Tuning a nanobody against a Bradyrhizobium NTF2 family protein

The target is a nuclear transport factor 2 (NTF2) family protein from an unclassified Bradyrhizobium. The site spans strands, loops and one face of a helix, mixing aromatic side chains with charged ones.

Target sequence, possibly one domain of the full protein: MTANQISDYKAIGQTVQHYLDGAKNGKGALMKPAFHKDAAIYGYVGPDLWAGPIQTLFDWTDKTGPAPDIVGKVVTIDIAGTIASVRVESENWAGYRFSDFFTVLKVDGEWKIINKVFHLHA

Starting nanobody: QVQLQESGGGLVQPGGSLRLSCAASGLTSRVIQLSWYRQAPGKERELVATTILSVDNPQYADSVKGRFTISRDNAKNTVSLQMNSLKPEDTAVYYCNLLRITSEGTDDYWGQGTQVTVSS

Co-folded model of the target and the binder:
Amino acid sequence: MTANQISDYKAIGQTVQHYLDGAKNGKGALMKPAFHKDAAIYGYVGPDLWAGPIQTLFDWTDKTGPAPDIVGKVVTIDIAGTIASVRVESENWAGYRFSDFFTVLKVDGEWKIINKVFHLHA
Amino acid sequence: QVQLQESGGGLVQPGGSLRLSCAASGLTSRVIQLSWYRQAPGKERELVATTILSVDNPQYADSVKGRFTISRDNAKNTVSLQMNSLKPEDTAVYYCNLLRITSEGTDDYWGQGTQVTVSS
Repeated sequence: MTANQISDYKAIGQTVQHYLDGAKNGKGALMKPAFHKDAAIYGYVGPDLWAGPIQTLFDWTDKTGPAPDIVGKVVTIDIAGTIASVRVESENWAGYRFSDFFTVLKVDGEWKIINKVFHLHA
Repeated sequence: QVQLQESGGGLVQPGGSLRLSCAASGLTSRVIQLSWYRQAPGKERELVATTILSVDNPQYADSVKGRFTISRDNAKNTVSLQMNSLKPEDTAVYYCNLLRITSEGTDDYWGQGTQVTVSS
């Protein structure tokens, strides 16, 4: 297994694209392929901590509805063997602006997000 | 357990206004998405308005933008939907919905619904 090849960067980018497509369409099911089944999400929404299974993101996405004007950008991908750290910036997510750090793992030949840690900008 | 009570429905002429209220009890300090949905006879339930309580950033369905406003009364633990310039196509049962984020998953709770009828 080789890290840091262009194909790995492209594959991780494709994994993140599932997340962004789900946000755009307001469909948690479109996000799900990006994530490991046991993935978790952490971050603050105002004073309240969001900490739980990634399914909470999918459920929230379904309730928020489509974000047709979402703009997302992968800012960094730092690969080490079978793991990666990924930073994503997103704007116009249904009026929200997020920064995300993803921890990503190659599982059964596919890059999957294990954790989403987010910051919600004012 | 969270309990939701809707009120404020009724019969109104086209162009009129109504204010729906949703009283919520049993809330804890958590990330909470509050939404109004509606369901007309023979149609699927559709999202009308939604917001996260703590950040007050409401979003609206295109069909109601500029006419409906979701708001919260923090002192009374109520969320309201002000409906202006009502049209016959706004006729539906309106439901309050609460999604609460927990460490184990989501709690998804629905009120009983309140009828809004827009007719001459």

On the target, the helix presents T56, D59, W60 and K63, which meet mainly the nanobody's CDR3 loop. Target strand residues V45, D48 and W50 lie against CDR1, while CDR2 reaches target V45 and the stretch from A94 to Y96.

Every structure and verdict here reflects how a computer model sees the interface, and none comes from an experiment. Each mutant is made from the best design so far and compared with it, and mutations are always in the binder. Numbering is sequential along each chain and follows no antibody scheme.

1. What does N57→T + T102→P do to the starting design? Prediction: it ranks about the same. Binder position 57 loses its hydrogen bond to the target's G95 backbone, while the proline settles against target W50 and T56. The pose shifts, with binder R30 and I32 taking over from V31 at target D48. Gains and losses may cancel, and the starting design stays.

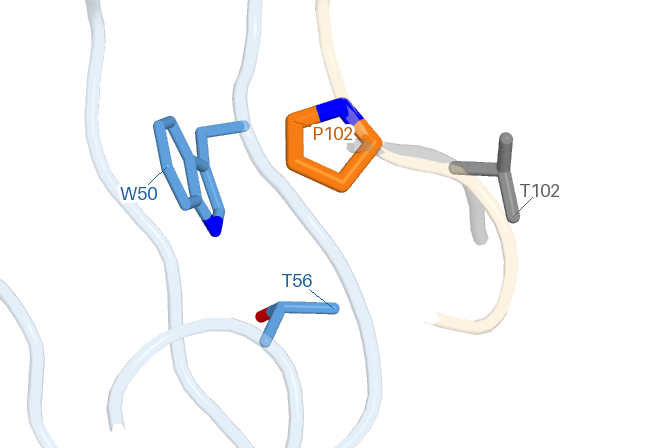
T102→P beside target W50 and T56, with the old side chain gray, the new one orange and target residues blue. Each close-up shows one of several predicted models, with close polar atoms joined by dashes; the description keeps to bonds found in a majority of the models.

2. How does I52→T + D108→Y fare? Prediction: it ranks far lower. The model cannot place this mutant reliably, so its contacts are unknown. The mutations shrink a hydrophobic side chain that lay against target V45 and Y96 and remove the charge paired with target K63. Either could be responsible.

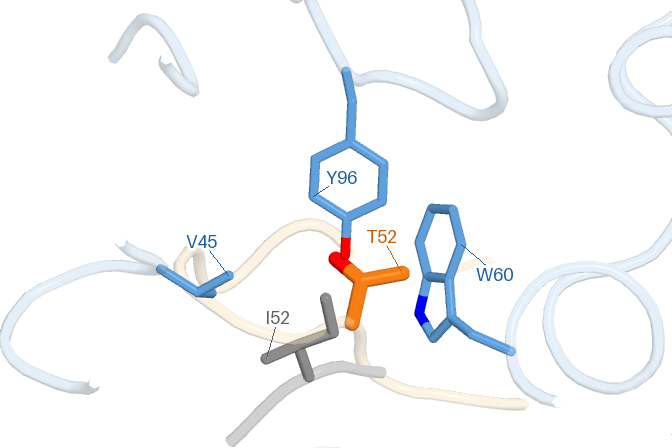
I52→T laid onto the earlier design's pose, with target V45, W60 and Y96.

3. What about L99→F + G105→R? Prediction: this pair is predicted to boost binding. Phenylalanine keeps leucine's contacts with target W60 and K63 and also reaches D59, while the arginine only grazes target T56. A broad ring plausibly covers the helix better, though neither mutation is tested alone. Both carry forward in the best design so far.

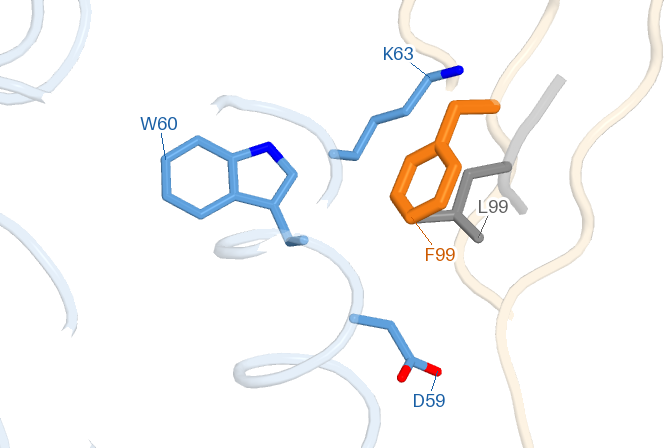
L99→F with target D59, W60 and K63.

4. What happens with N97→R + T106→E? Prediction: the mutant ranks much lower, and no dependable pose emerges. Binder N97 had hydrogen-bonded to target K63, and binder T106 to target D59. Each replacement would put like charges together, so repulsion is a reasonable guess.

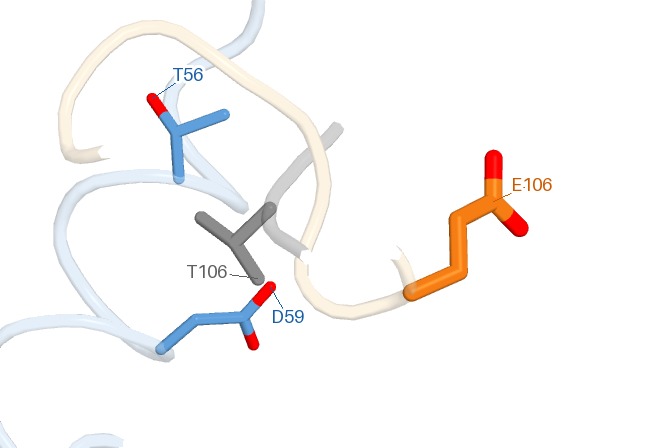
T106→E laid onto the earlier design's pose, with target T56 and D59.

5. Where does F99→M + E104→I land? Prediction: it is predicted to bind far worse. Methionine touches the same helix residues as phenylalanine, and position 104 still just brushes target P53. The contacts do not explain the drop, though the lost ring or the lost negative charge may matter.

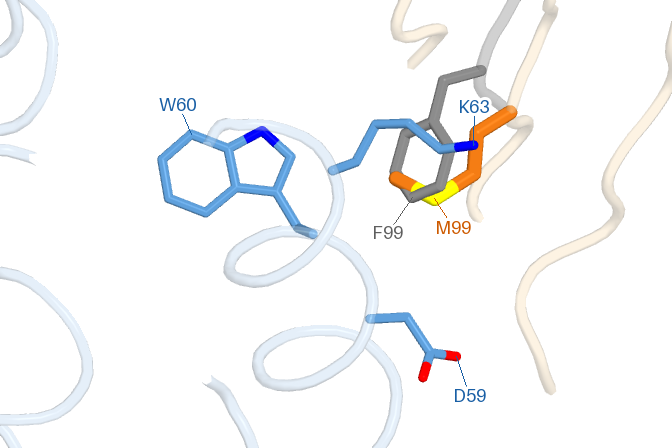
F99→M with target D59, W60 and K63.

6. Does I52→L + I101→P change the picture? Prediction: predicted affinity falls. Leucine still meets target V45 and Y96, and proline still meets target W50 and T56. Nearby, however, binder S54, V55 and T106 no longer rest against target P47, V45 and T56, respectively. The new shapes may unsettle their loops.

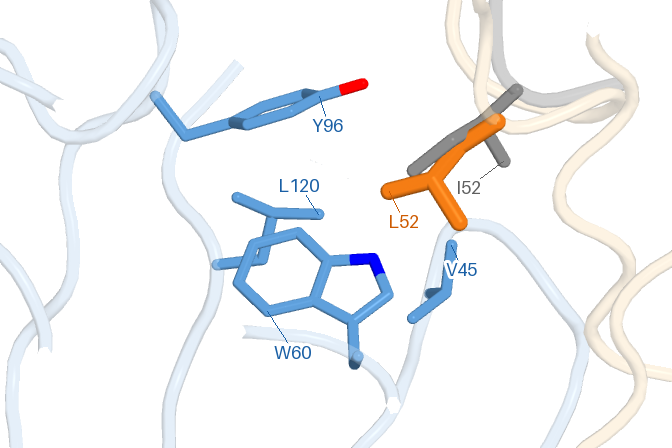
I52→L among target V45, W60, Y96 and L120.

7. What is the effect of S54→N + S103→L? Prediction: this mutant ranks lower. Asparagine keeps serine's contacts with target P47 and D48 but drops the hydrogen bond to the target's V45 backbone. Leucine makes closer contact with target A51, with no net benefit. This pair alone cannot show which mutation is costly.

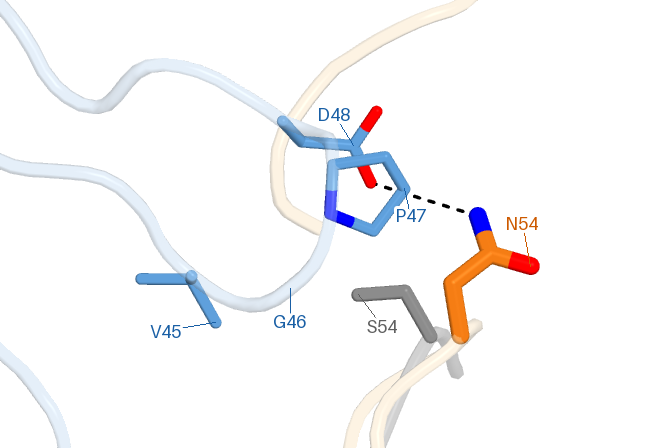
S54→N beside target V45, G46, P47 and D48.

8. And S54→N + N97→D? Prediction: predicted affinity is essentially unchanged. Position 54 loses the same backbone bond, while aspartate turns the hydrogen bond with target K63 into a salt bridge. Either that offsets a cost at 54, or S54→N is nearly harmless and S103→L caused the previous decline. Neither mutation is kept.

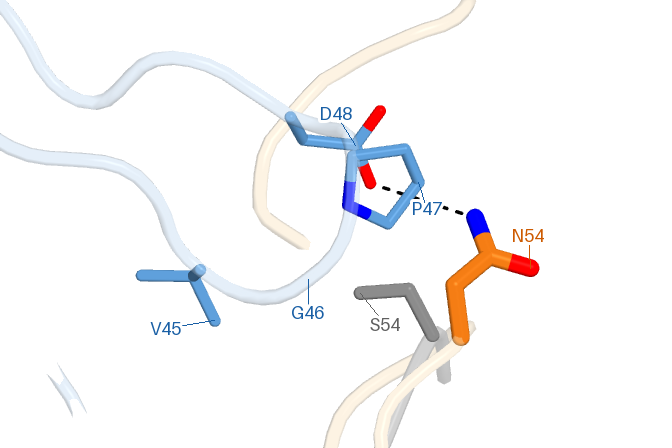
S54→N in this mutant, with target V45 through D48.

9. How does Q59→I + E104→L compare? Prediction: it is predicted to bind worse. Isoleucine keeps the contact with target A94 and adds Y96, and binder Y37 gains a hydrogen bond to target K63. Position 104 stays on the fringe, near target P53. These contacts do not account for the result, but this is another decline with binder E104 replaced.

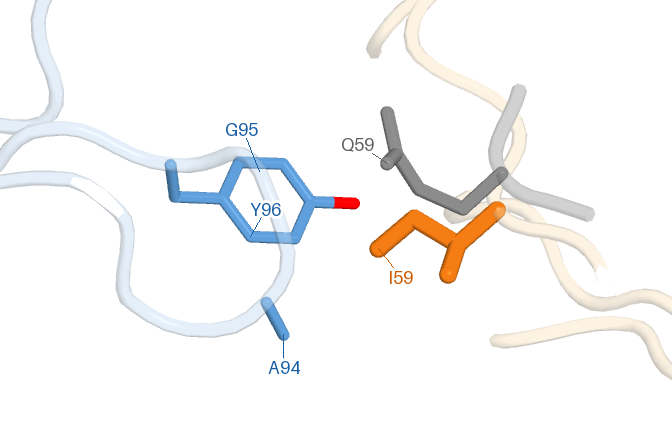
Q59→I with target A94, G95 and Y96.

10. What comes of V55→Q + D108→E? Prediction: the ranking holds about level. Glutamate preserves the salt bridge to target K63, suggesting that charge matters more than length here. Position 55 trades target V45 for Y96, and binder I52 leaves V45 while picking up target T64 and A94. The best design so far stays as it is.

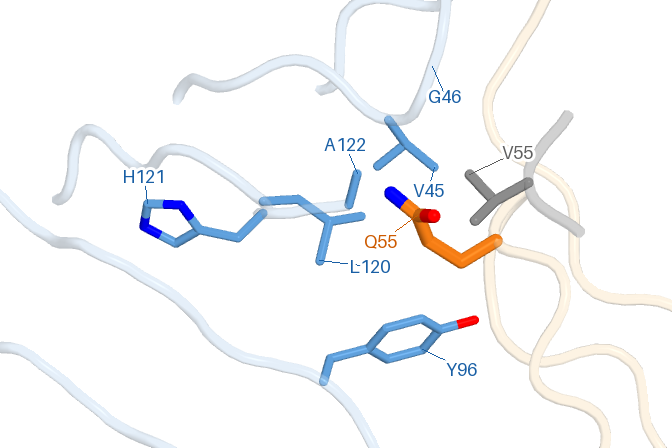
V55→Q with target V45, G46, Y96 and L120 through A122.

11. What does Q33→E + N57→I bring? Prediction: the pair is predicted to diminish binding. Glutamate still hydrogen-bonds to target W60. Isoleucine leans on target Y96, but its side chain cannot make asparagine's bond to the G95 backbone. The cost could come from that exchange or from the new charge at binder position 33.

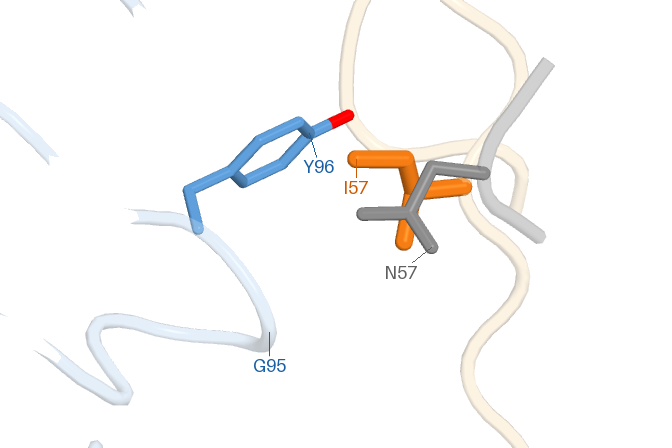
N57→I beside target G95 and Y96.

12. How about F99→H + E104→A? Prediction: predicted affinity falls sharply. Histidine keeps contact with target K63 but loses D59 and W60, and binder S54 lets go of target P47 and D48. A smaller, more polar ring seems less suited to this helix face. Binder E104 is also gone again, so the blame cannot be assigned.

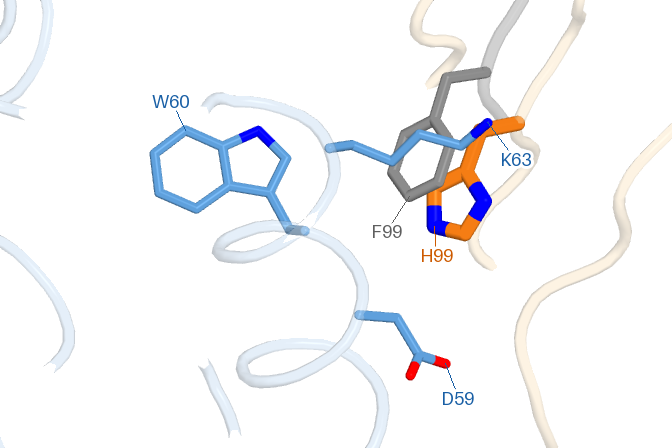
F99→H with target D59, W60 and K63.

13. Where does N57→Y + I101→L rank? Prediction: far lower. Position 57 gives up its bond to target G95 for a backbone hydrogen bond with target Y96, and lies against Y96 and A122. Leucine retains isoleucine's partners, target W50 and T56. Nothing in these contacts clearly explains so large a fall.

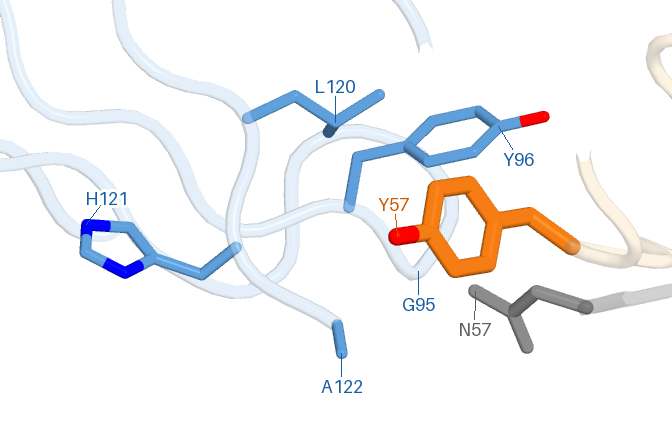
N57→Y with target G95, Y96 and L120 through A122.

14. What happens with I52→F + V55→A? Prediction: predicted affinity rises. Phenylalanine holds on to target V45 and Y96 and extends to W60, while alanine still touches V45. Binder S54 and N57 lose their hydrogen bonds to the target backbone, and binder Q59 moves from target A94 to G95 and Y96. A ring joining the target's aromatics may outweigh those losses, perhaps helped by the smaller neighbor. Both mutations join the best design so far.

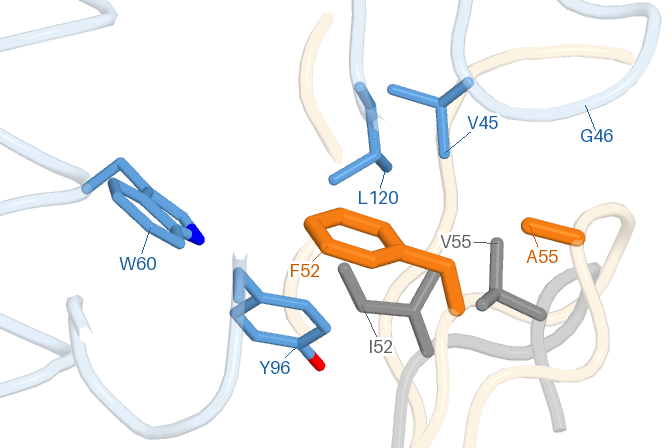
I52→F + V55→A among target V45, G46, W60, Y96 and L120.

15. Does Q33→M + S54→Q make a difference? Prediction: the mutant is predicted to bind worse. Hydrogen bonds to target W60 and D48 give way to simple contact, with methionine against target W60 and T64 and glutamine against P47 and D48. Binder A55 also slips off target V45. These positions appear to benefit from well-placed polar groups.

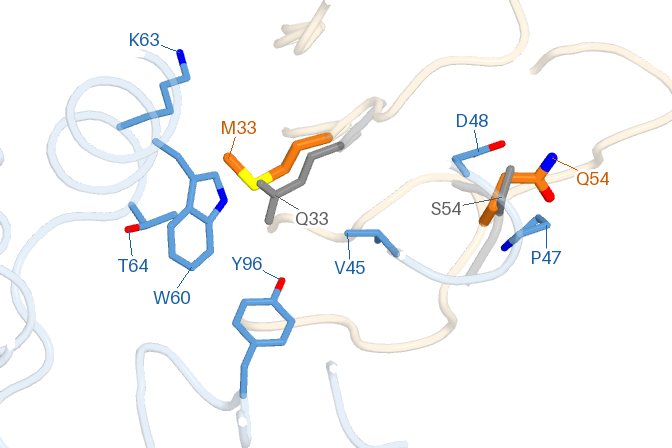
S54→Q + Q33→M with target V45, P47, D48, W60, K63, T64 and Y96.

16. What follows from S29→Y + T50→D? Prediction: it ranks much lower. Position 29 has no stable target contact before or after, and position 50 only skims target Y96. Binder S54 loses its bond to target D48 and binder A55 leaves target V45, though binder N57 regains its bond to target G95. These modest shifts hardly explain the size of the drop. A poorly accommodated charge at 50 is one possibility.

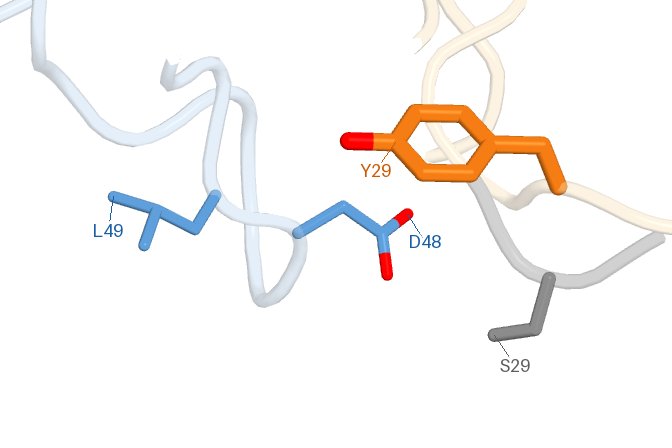
S29→Y with target D48 and L49.

17. How does S54→T + N57→W do? Prediction: it is predicted to bind about equally well. Threonine keeps a hydroxyl, the bond to target D48 and the contact with P47. Tryptophan exchanges target Y96 for V45, L120 and A122, while binder F52 loses touch with target W60. The trade may be even, and neither mutation carries forward.

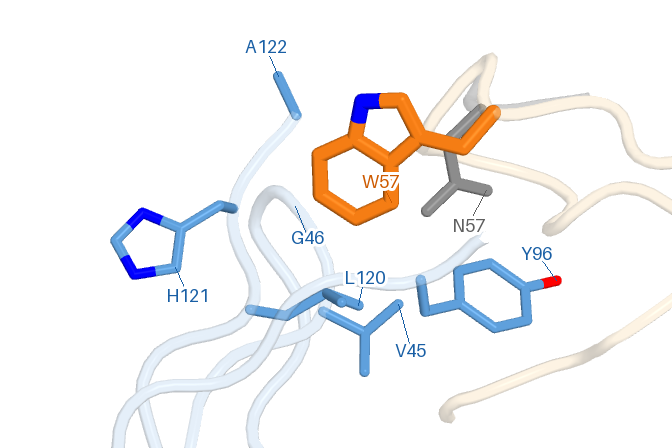
N57→W with target V45, G46, Y96 and L120 through A122.

18. What about R30→E + F99→V? Prediction: predicted affinity falls. Valine scarcely reaches target W60 and K63. Binder N97 loses its bond to that lysine, and binder I101 and T106 lift away from target T56. A short side chain probably supports CDR3 less well on the helix, although the new glutamate near target D48 could add repulsion.

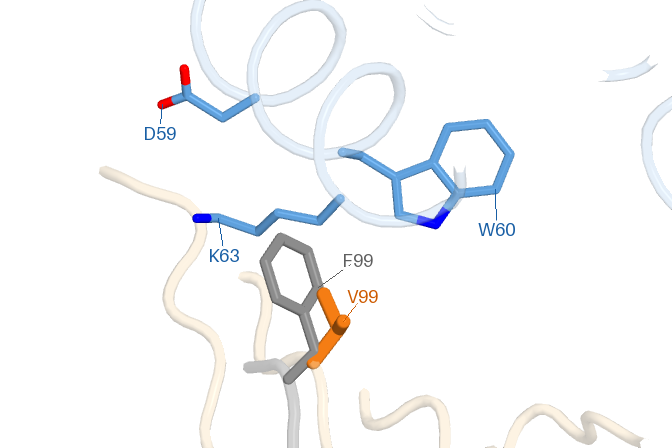
F99→V with target D59, W60 and K63.

The best design overall is mutant 14, which carries I52→F + V55→A + L99→F + G105→R. It ranks far higher than the starting nanobody, and its interface is predicted with confidence.

Final sequence: QVQLQESGGGLVQPGGSLRLSCAASGLTSRVIQLSWYRQAPGKERELVATTFLSADNPQYADSVKGRFTISRDNAKNTVSLQMNSLKPEDTAVYYCNLFRITSERTDDYWGQGTQVTVSS

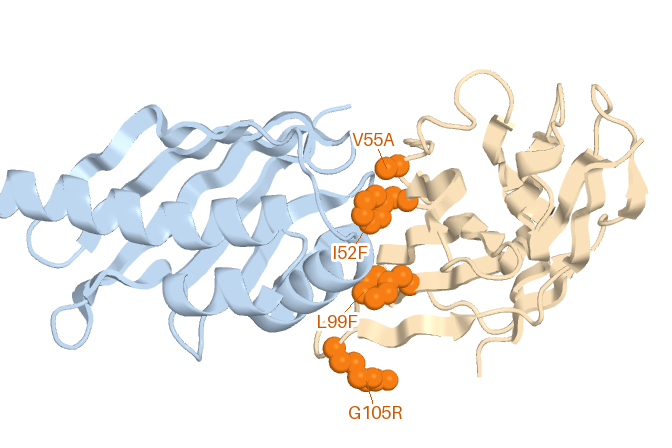
The final complex, with the target pale blue, the binder pale orange and side chains that differ from the start as orange spheres.

So what does this target want from a binder? The predictions favor phenylalanine at binder positions 52 and 99, both touching target W60. The first also covers target V45 and Y96, and the second spans target D59 and K63. Each arrived with a partner mutation, so the case for the rings is an inference. Binder V31 and I101 add hydrophobic contact with target W50, and a small alanine at 55 suffices to reach target V45.

Around that core, the predictions favor matched polar groups. Target K63 pairs with an acid at binder 108 and asparagine or aspartate at 97, with binder Y37 alongside. Binder Q33 hydrogen-bonds to target W60, binder T106 to target D59, and binder Q59 to the target's G95 backbone. Serine or threonine at binder 54 suits target D48.

The predictions argue against like charges facing target K63 and D59, against methionine, histidine or valine at binder 99, and against threonine or leucine at 52, though all were tested in pairs. Binder E104 also looks worth keeping, since every mutant that replaces it ranks lower despite its marginal contact. Added contact alone is a poor guide: no mutant with a new hydrophobic side chain at binder 57, 59 or 103 ranks higher.